The target is the bacterial cell filamentation protein Fic.

Target sequence: MQQSNIILYNTPQGQVNIEVVFQGETFWLTQKRMAELFGVEVPAISKHLNNIYETGELQKEATISILETVQNEGSRKVIRKLEFYNLDSVIAVGYSVNSYQATN

Starting binder sequence: QSEEERALKSLVKKLLKIVKDSAKAALENIEDVEELKEHKEKNLKFLERNASLFSGEYSEAFKRAKEKYNRLFDRRIKELQ

Backbone model:
């Protein structure tokens, strides 16, 4: 698939101030950005995602994409392949993290 | 732009719904005051974080939700004490 841009979005109603990818009419986030969004550590996001996929609530092929990103490493720019999760995965994690029984 | 705006609005609505559903479940089912206070803090921090991550009308929606649930949790906590 074509590489997609990491961008900040502006609309008349407001903007989002974290890096997300808009592709296929939906948003895609890395685990790091989900951790930022929900205020937890990445291992907690990974645990919730593992549970979501193991139970069959979501399917990996439908909800995960590997995208190329440009990262700064010192004075150099490096291309890295990262796993991005679509909005369905993000929301499922949000419910899991924010439940009254959830632990990090 | 129009697709992005619809998608962003949908994201904000879904994030608000997560808090709504979580808060409703907590307020209806938790009877231990300390547990309820912990859940209150969790929901308010989520709303505060998103009020910071979004701007404009979206930020205001998270702030209004924070005010609402702060009052609802405090009222319920007072009832249980």
């Amino acid at each position: 698939m074509q590489q997609s841009n990491i961008i900040l979005y502006n609309t008349p109603q407001g903007q989002v101030n974290i890096e997300v990818v808009f592709q296929g009419e939906t948003f895609w986030l890395t685990q790091k950005r989900m951790a930022e969004l929900f205020g937890v550590e990445v291992p907690a996001i990974s645990k919730h995602l593992n549970n979501i996929y193991e139970t069959g609530e979501l399917q990996k092929e439908a909800t995960i994409s590997i995208l190329e990103t440009v990262q700064n490493e010192g004075s150099r720019k490096v291309i890295r392949k990262l796993e991005f999760y679509n909005l369905d995965s993000v929301i499922a994690v949000g419910y899991s993290v924010n439940s009254y029984q959830a632990t990090n | 732009q129009s697709e992005e705006e619809r998608a962003l609005k949908s994201l904000v609505k879904k994030l608000l719904k997560i808090v709504k559903d979580s808060a409703k479940a907590a307020l209806e089912n938790i009877e231990d005051v300390e547990e309820l206070k912990e859940h209150k803090e969790k929901n308010l921090k989520f709303l505060e974080r998103n009020a910071s991550l979004f701007s404009g009308e979206y930020s205001e929606a998270f702030k209004r939700a924070k005010e609402k649930y702060n009052r609802l949790f405090d009222r319920r906590i007072k009832e249980l004490q």

All structures and binding changes described here are computational predictions, not experimental observations.

Round 1 applies K14→V to the starting design, the initial template. Binder K14, in helix 1, lies against target I91. In this variant, the predicted interaction with the target is weakened. Valine still meets I91 and binder L15 gains target F38, but binder I18 loses I91. A short, branched side chain may suit this helical position poorly, and the edit is dropped.

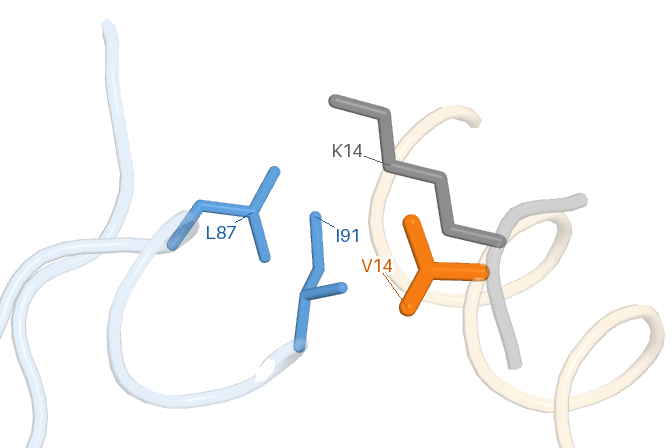
K14→V beside target L87 and I91, with the old side chain in gray, the new one in orange and target residues in blue. Here and below, any dashes link polar atoms that lie close in one sampled model; a bond that most other predictions lack is treated as absent in the text.

Round 2 combines E5→P and F54→Y. Binder E5, in helix 1, touches target T11 and hydrogen-bonds to target Q13, while F54, in the loop after helix 2, rests on target V16. The variant loses predicted affinity and is set aside. Both packing contacts survive, but proline cannot form the hydrogen bond. That loss may contribute, although the added tyrosine hydroxyl could also be responsible.

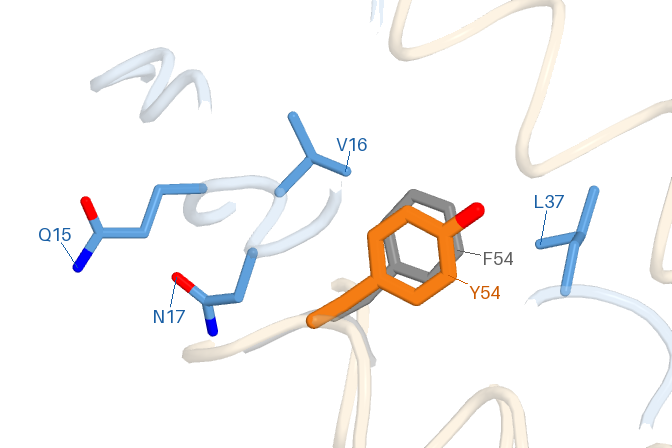
F54→Y with target Q15, V16, N17 and L37.

Round 3 pairs F54→Y with S55→A in the same loop. Binder F54 contacts target V16, and binder S55 hydrogen-bonds to the backbone of target Q15 through both its main chain and its side chain. The computed strength of binding shrinks, and the template stands. The bonds to Q15 disappear, and both new residues only graze the target. The serine hydroxyl may help position the loop, but neither edit is tested alone.

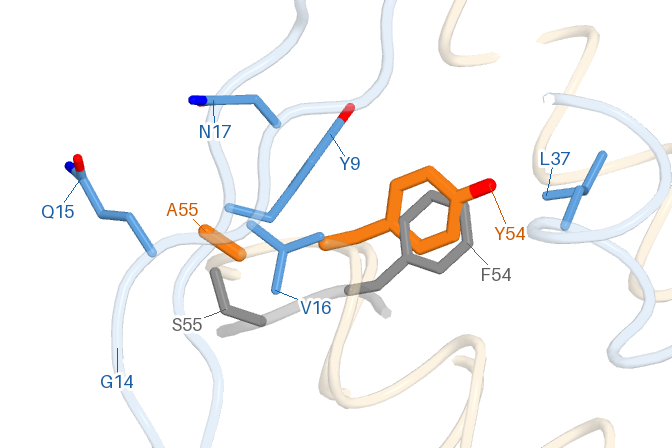
F54→Y and S55→A near target Y9, Q15, V16 and L37.

Round 4 introduces K14→R and L53→F. Binder K14 touches target I91; binder L53, at the end of helix 2, lies against target I18 and L37 and shares a backbone hydrogen bond with target N17. Against the target, the pair makes for a worse binder in the prediction and is not kept. Arginine adds a salt bridge to target D88, but phenylalanine trades target N17 and I18 for E36. The binder shifts, and its own I18 loses target N98. The bulky ring plausibly causes the displacement.

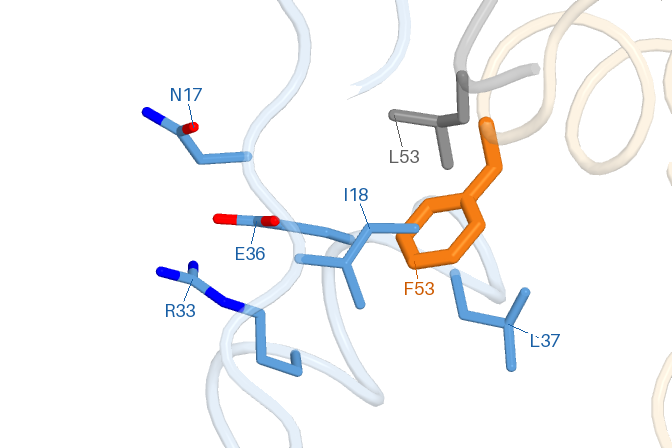
L53→F among target N17, I18, R33, E36 and L37.

Round 5 couples K14→R with N50→Q. Binder K14 rests on target I91, and N50, in helix 2, only brushes target L37. In this variant, the modelled interaction is strengthened. Arginine retains I91 and pairs with target D88, glutamine hydrogen-bonds to the L37 backbone, and binder F46 gains target N98. Both longer side chains appear to reach polar partners that their predecessors miss, though their contributions cannot be separated. Both edits enter the template.

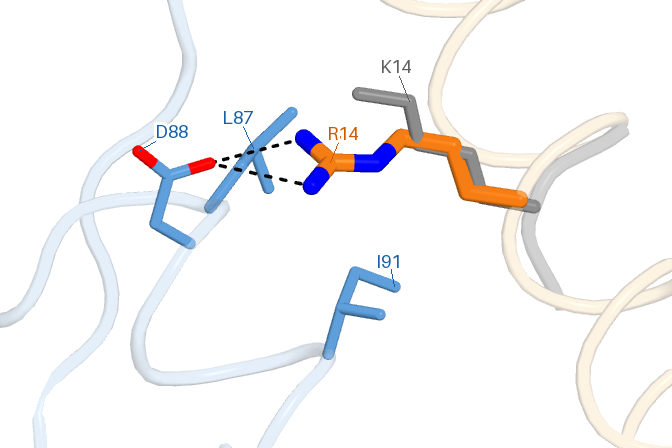
K14→R with target L87, D88 and I91.

Round 6 makes R14→V and L15→S in helix 1. Binder R14 engages target D88 and I91, while binder L15 lightly touches target L37, F38 and I91. The variant suffers a large loss of predicted affinity and is discarded. It cannot be placed reliably on the target, so its contacts are unknown. Removing the salt bridge while putting a small polar residue beside a hydrophobic patch is a possible explanation.

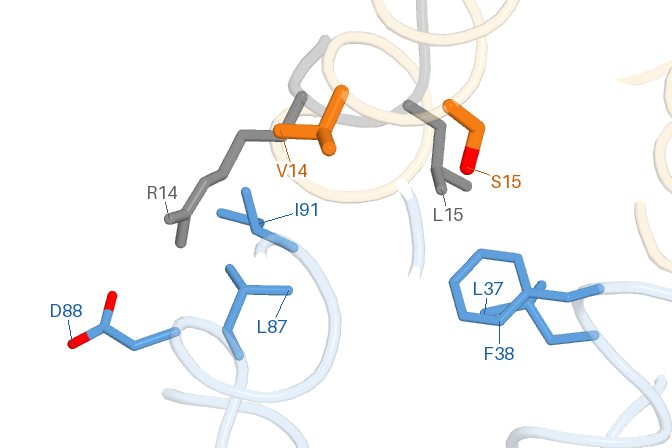
R14→V and L15→S with target L37, F38, L87, D88 and I91.

Round 7 joins L53→F to Y58→N. Binder L53 contacts target I18 and L37 and bonds through its backbone to target N17; Y58, in helix 3, lies over target Q13 and G14. The predicted strength of binding falls, and neither edit is retained. Phenylalanine keeps the packing and adds target E36 but loses N17, while asparagine finds no stable partner. The binder moves, shedding contacts early in helix 1. Both F53 variants thus shift, which casts suspicion on the ring without isolating it.

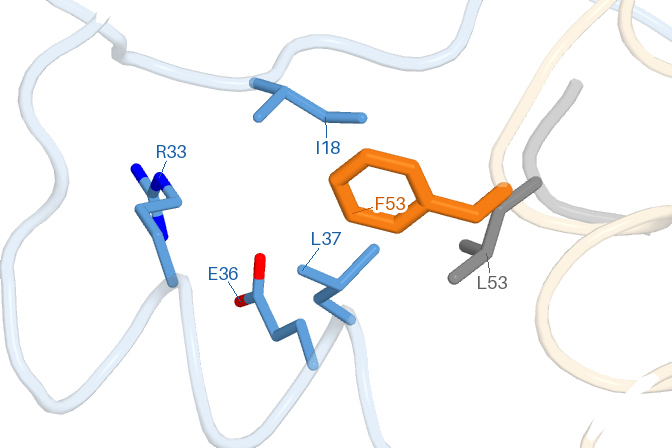
L53→F beside target I18, R33, E36 and L37.

Round 8 tests I18→V in binder helix 1, where isoleucine fits against target I91, G94, Y95 and N98. The edit makes for an essentially unchanged binder in the prediction. Valine retains only Y95, suggesting that the isoleucine's extra reach adds little. The template keeps I18.

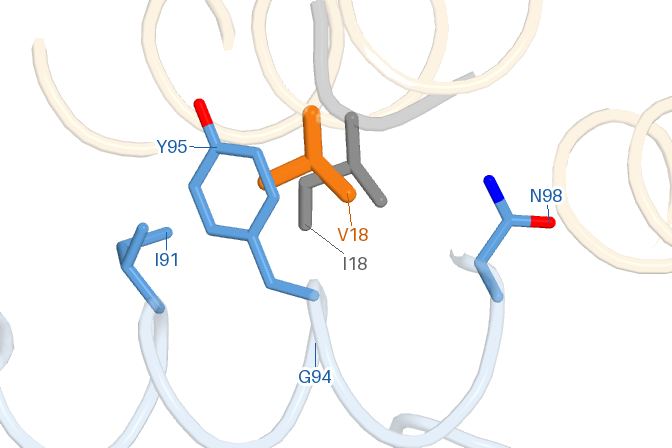
Binder I18→V with target I91, G94, Y95 and N98.

Round 9 applies Q50→I to the helix 2 glutamine that hydrogen-bonds to the backbone of target L37. The computed interaction is greatly weakened, and Q50 stays. Isoleucine touches L37 but has no side-chain donor, and binder L53 also loses a backbone hydrogen bond to target N17. Hydrophobic contact seems a poor substitute here for an amide long enough to reach the target's main chain.

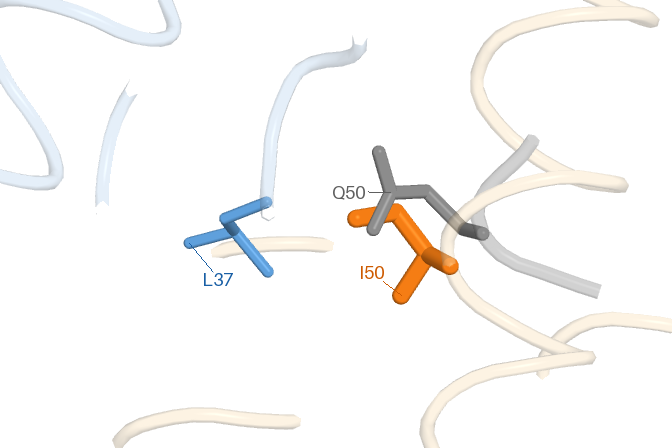
Q50→I next to target L37.

Round 10 introduces L11→M in helix 1, where leucine contacts target L87. The variant gains predicted affinity. Methionine holds L87 and also reaches target F27 and L37. Its longer, unbranched side chain probably adapts better to the space between these hydrophobic residues. M11 joins R14 and Q50 in the template.

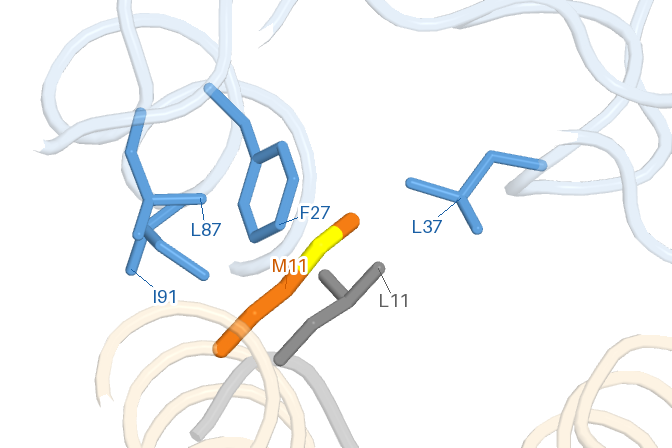
L11→M among target F27, L37, L87 and I91.

Round 11 reverses a charge in helix 2 with K42→D. The lysine hydrogen-bonds to the backbone of target V97 and leans on target N98. The modelled strength of binding persists at about the same level. Aspartate makes no lasting target contact, so the lysine's interactions appear dispensable, perhaps because water competes for them. The edit is not carried forward.

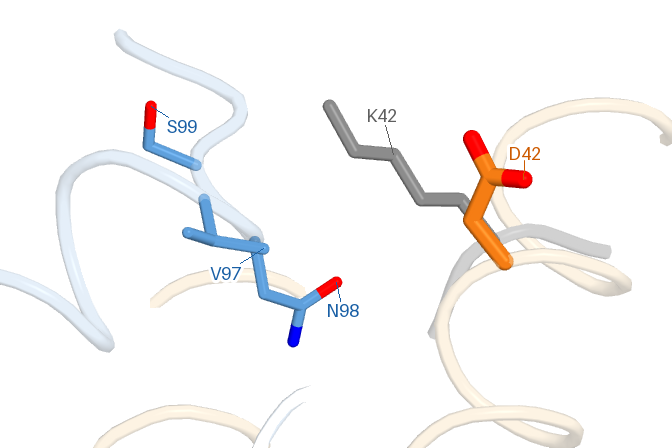
K42→D near target V97, N98 and S99.

Round 12 makes S59→A in helix 3, at a serine with no consistent target contact. The result is a binder of about the same expected affinity. Alanine likewise stays clear of the target, which fits a position outside the interface. A hydrogen bond appears elsewhere, between binder S22 and target N98, without evident benefit. The template is unchanged.

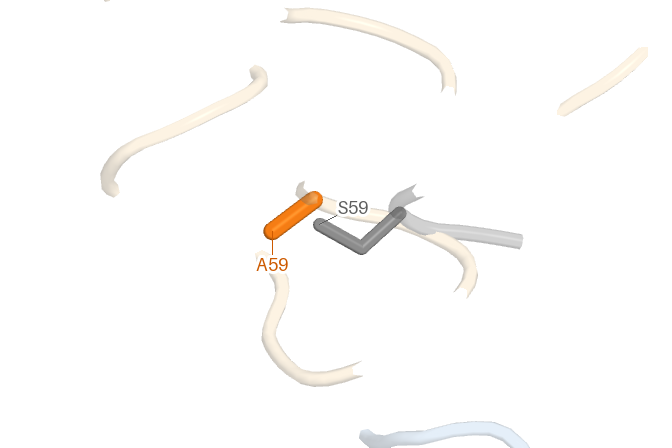
S59→A, with no target residue close enough to be drawn.

Round 13 lengthens a helix 2 amide with N43→Q. The asparagine hydrogen-bonds to target N98. In this variant, the predicted interaction is roughly preserved. Glutamine bonds to both the side chain and the backbone of N98, while binder E5 and L15 pick up target Q13 and L37, respectively. Either amide seems to serve, and the contacts do not explain why these additions bring no gain. N43 remains.

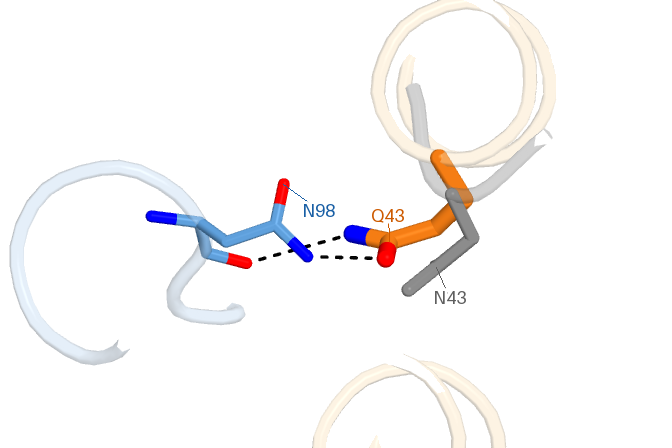
N43→Q beside target N98.

Round 14 tests L53→A, trimming the leucine that rests on target I18 and L37. The variant largely keeps its computed affinity. Alanine only skims these residues, and binder N29 loses target Y100. Together with the phenylalanine variants, this suggests that position 53 tolerates losing bulk more readily than gaining it. The template retains leucine.

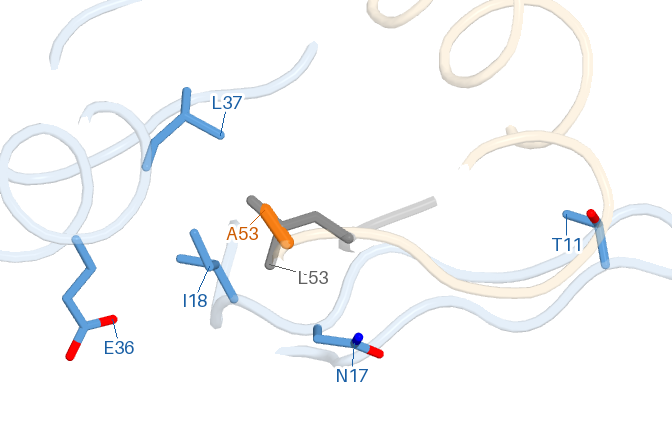
L53→A with target T11, N17, I18, E36 and L37.

Round 15 combines F46→L and Q50→R in helix 2. Binder F46 lies against target F38 and N98, and binder Q50 bonds to the backbone of target L37. The predicted strength of binding declines, and the pair is rejected. Leucine scarcely reaches either partner, arginine rests on F38 without the backbone bond, and binder N43 loses its bond to N98. As in round 9, the missing bond at position 50 may matter, but so may the missing aromatic ring.

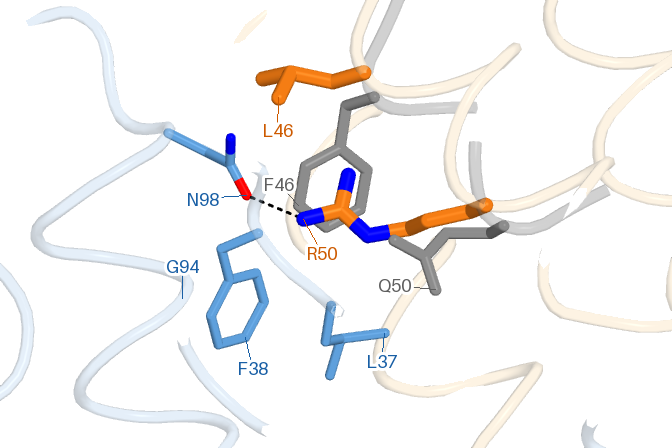
F46→L and Q50→R with target L37, F38, G94 and N98.

Round 16 places E3→P near the start of helix 1, where glutamate touches target F22 and sits close to the like-charged target E25. The edit makes for a comparable binder in the prediction. Proline keeps F22 and removes the charge, suggesting that the repulsion costs little. Proline is also generally tolerated in the first turn of a helix. The template keeps E3.

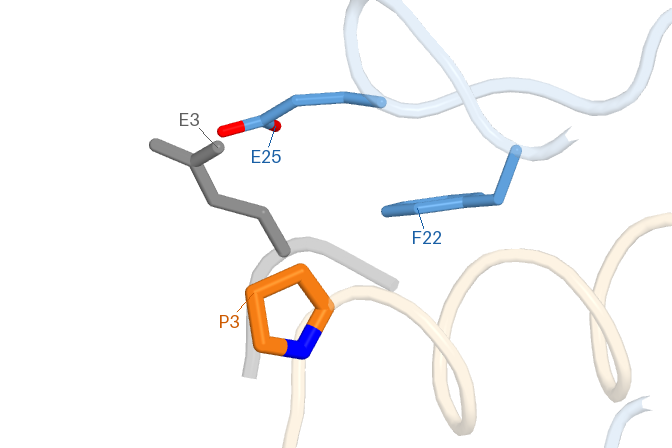
E3→P near target F22 and E25.

Round 17 applies A25→Y late in helix 1, where alanine sits against target Y100. The modelled interaction is approximately preserved. Tyrosine just brushes target Q101, and binder N29 and I30 both lose Y100. Meanwhile, binder S22 switches from the backbone of target N98 to its side chain, and binder K42 gains a hydrogen bond to target S99. These changes may offset one another, and the edit is not adopted.

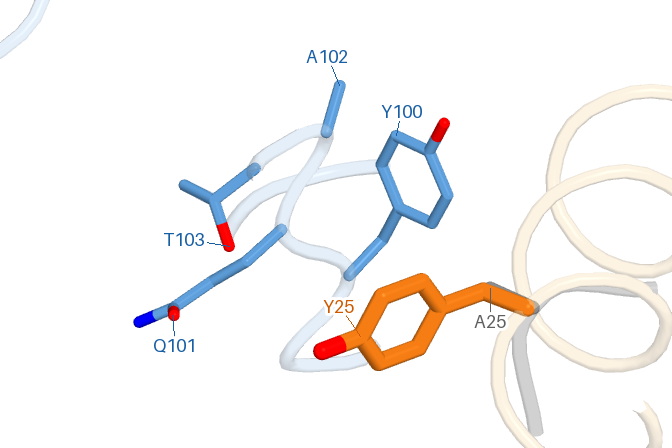
A25→Y with target Y100, Q101, A102 and T103.

The best design overall is the template established in round 10. It carries L11→M, K14→R and N50→Q, has a confidently modelled interface, and is predicted to bind far better than the starting design.

Final binder sequence: QSEEERALKSMVKRLLKIVKDSAKAALENIEDVEELKEHKEKNLKFLERQASLFSGEYSEAFKRAKEKYNRLFDRRIKELQ

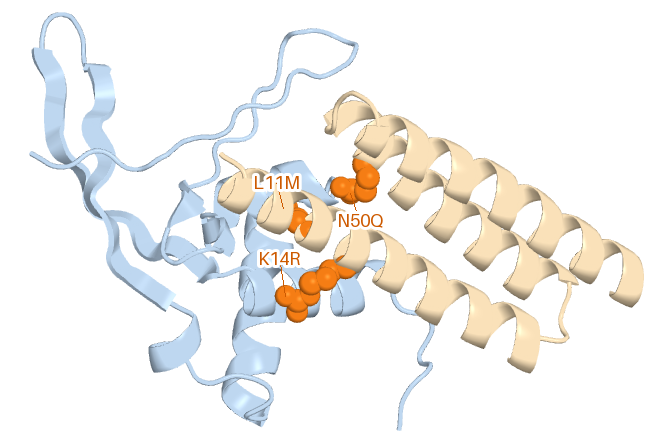
The whole final complex, with the target in pale blue, the binder in pale orange and side chains that differ from the start as orange spheres.

Against this target, the predictions favor a binder whose first two helices cover a hydrophobic surface and reach the polar groups beside it. Position 11 is best served by a flexible hydrophobic residue, with methionine spanning target F27, L37 and L87. Position 50 favors glutamine, which hydrogen-bonds to the backbone of target L37. Alongside it, arginine at position 14 lies on target I91 and pairs with D88, although its benefit is not isolated. Binder A7, L8, L15, I18 and F46 supply further nonpolar packing, with valine an acceptable substitute at 18. The individual edits at binder positions 3, 25, 42, 43 and 59, and alanine at 53, make little predicted difference.

The predictions disfavor valine at binder position 14 and especially isoleucine at 50. On the weaker evidence of paired edits, they also argue against phenylalanine at 53, serine at 15, leucine at 46 with arginine at 50, and changes to the binder's F54–S55 loop.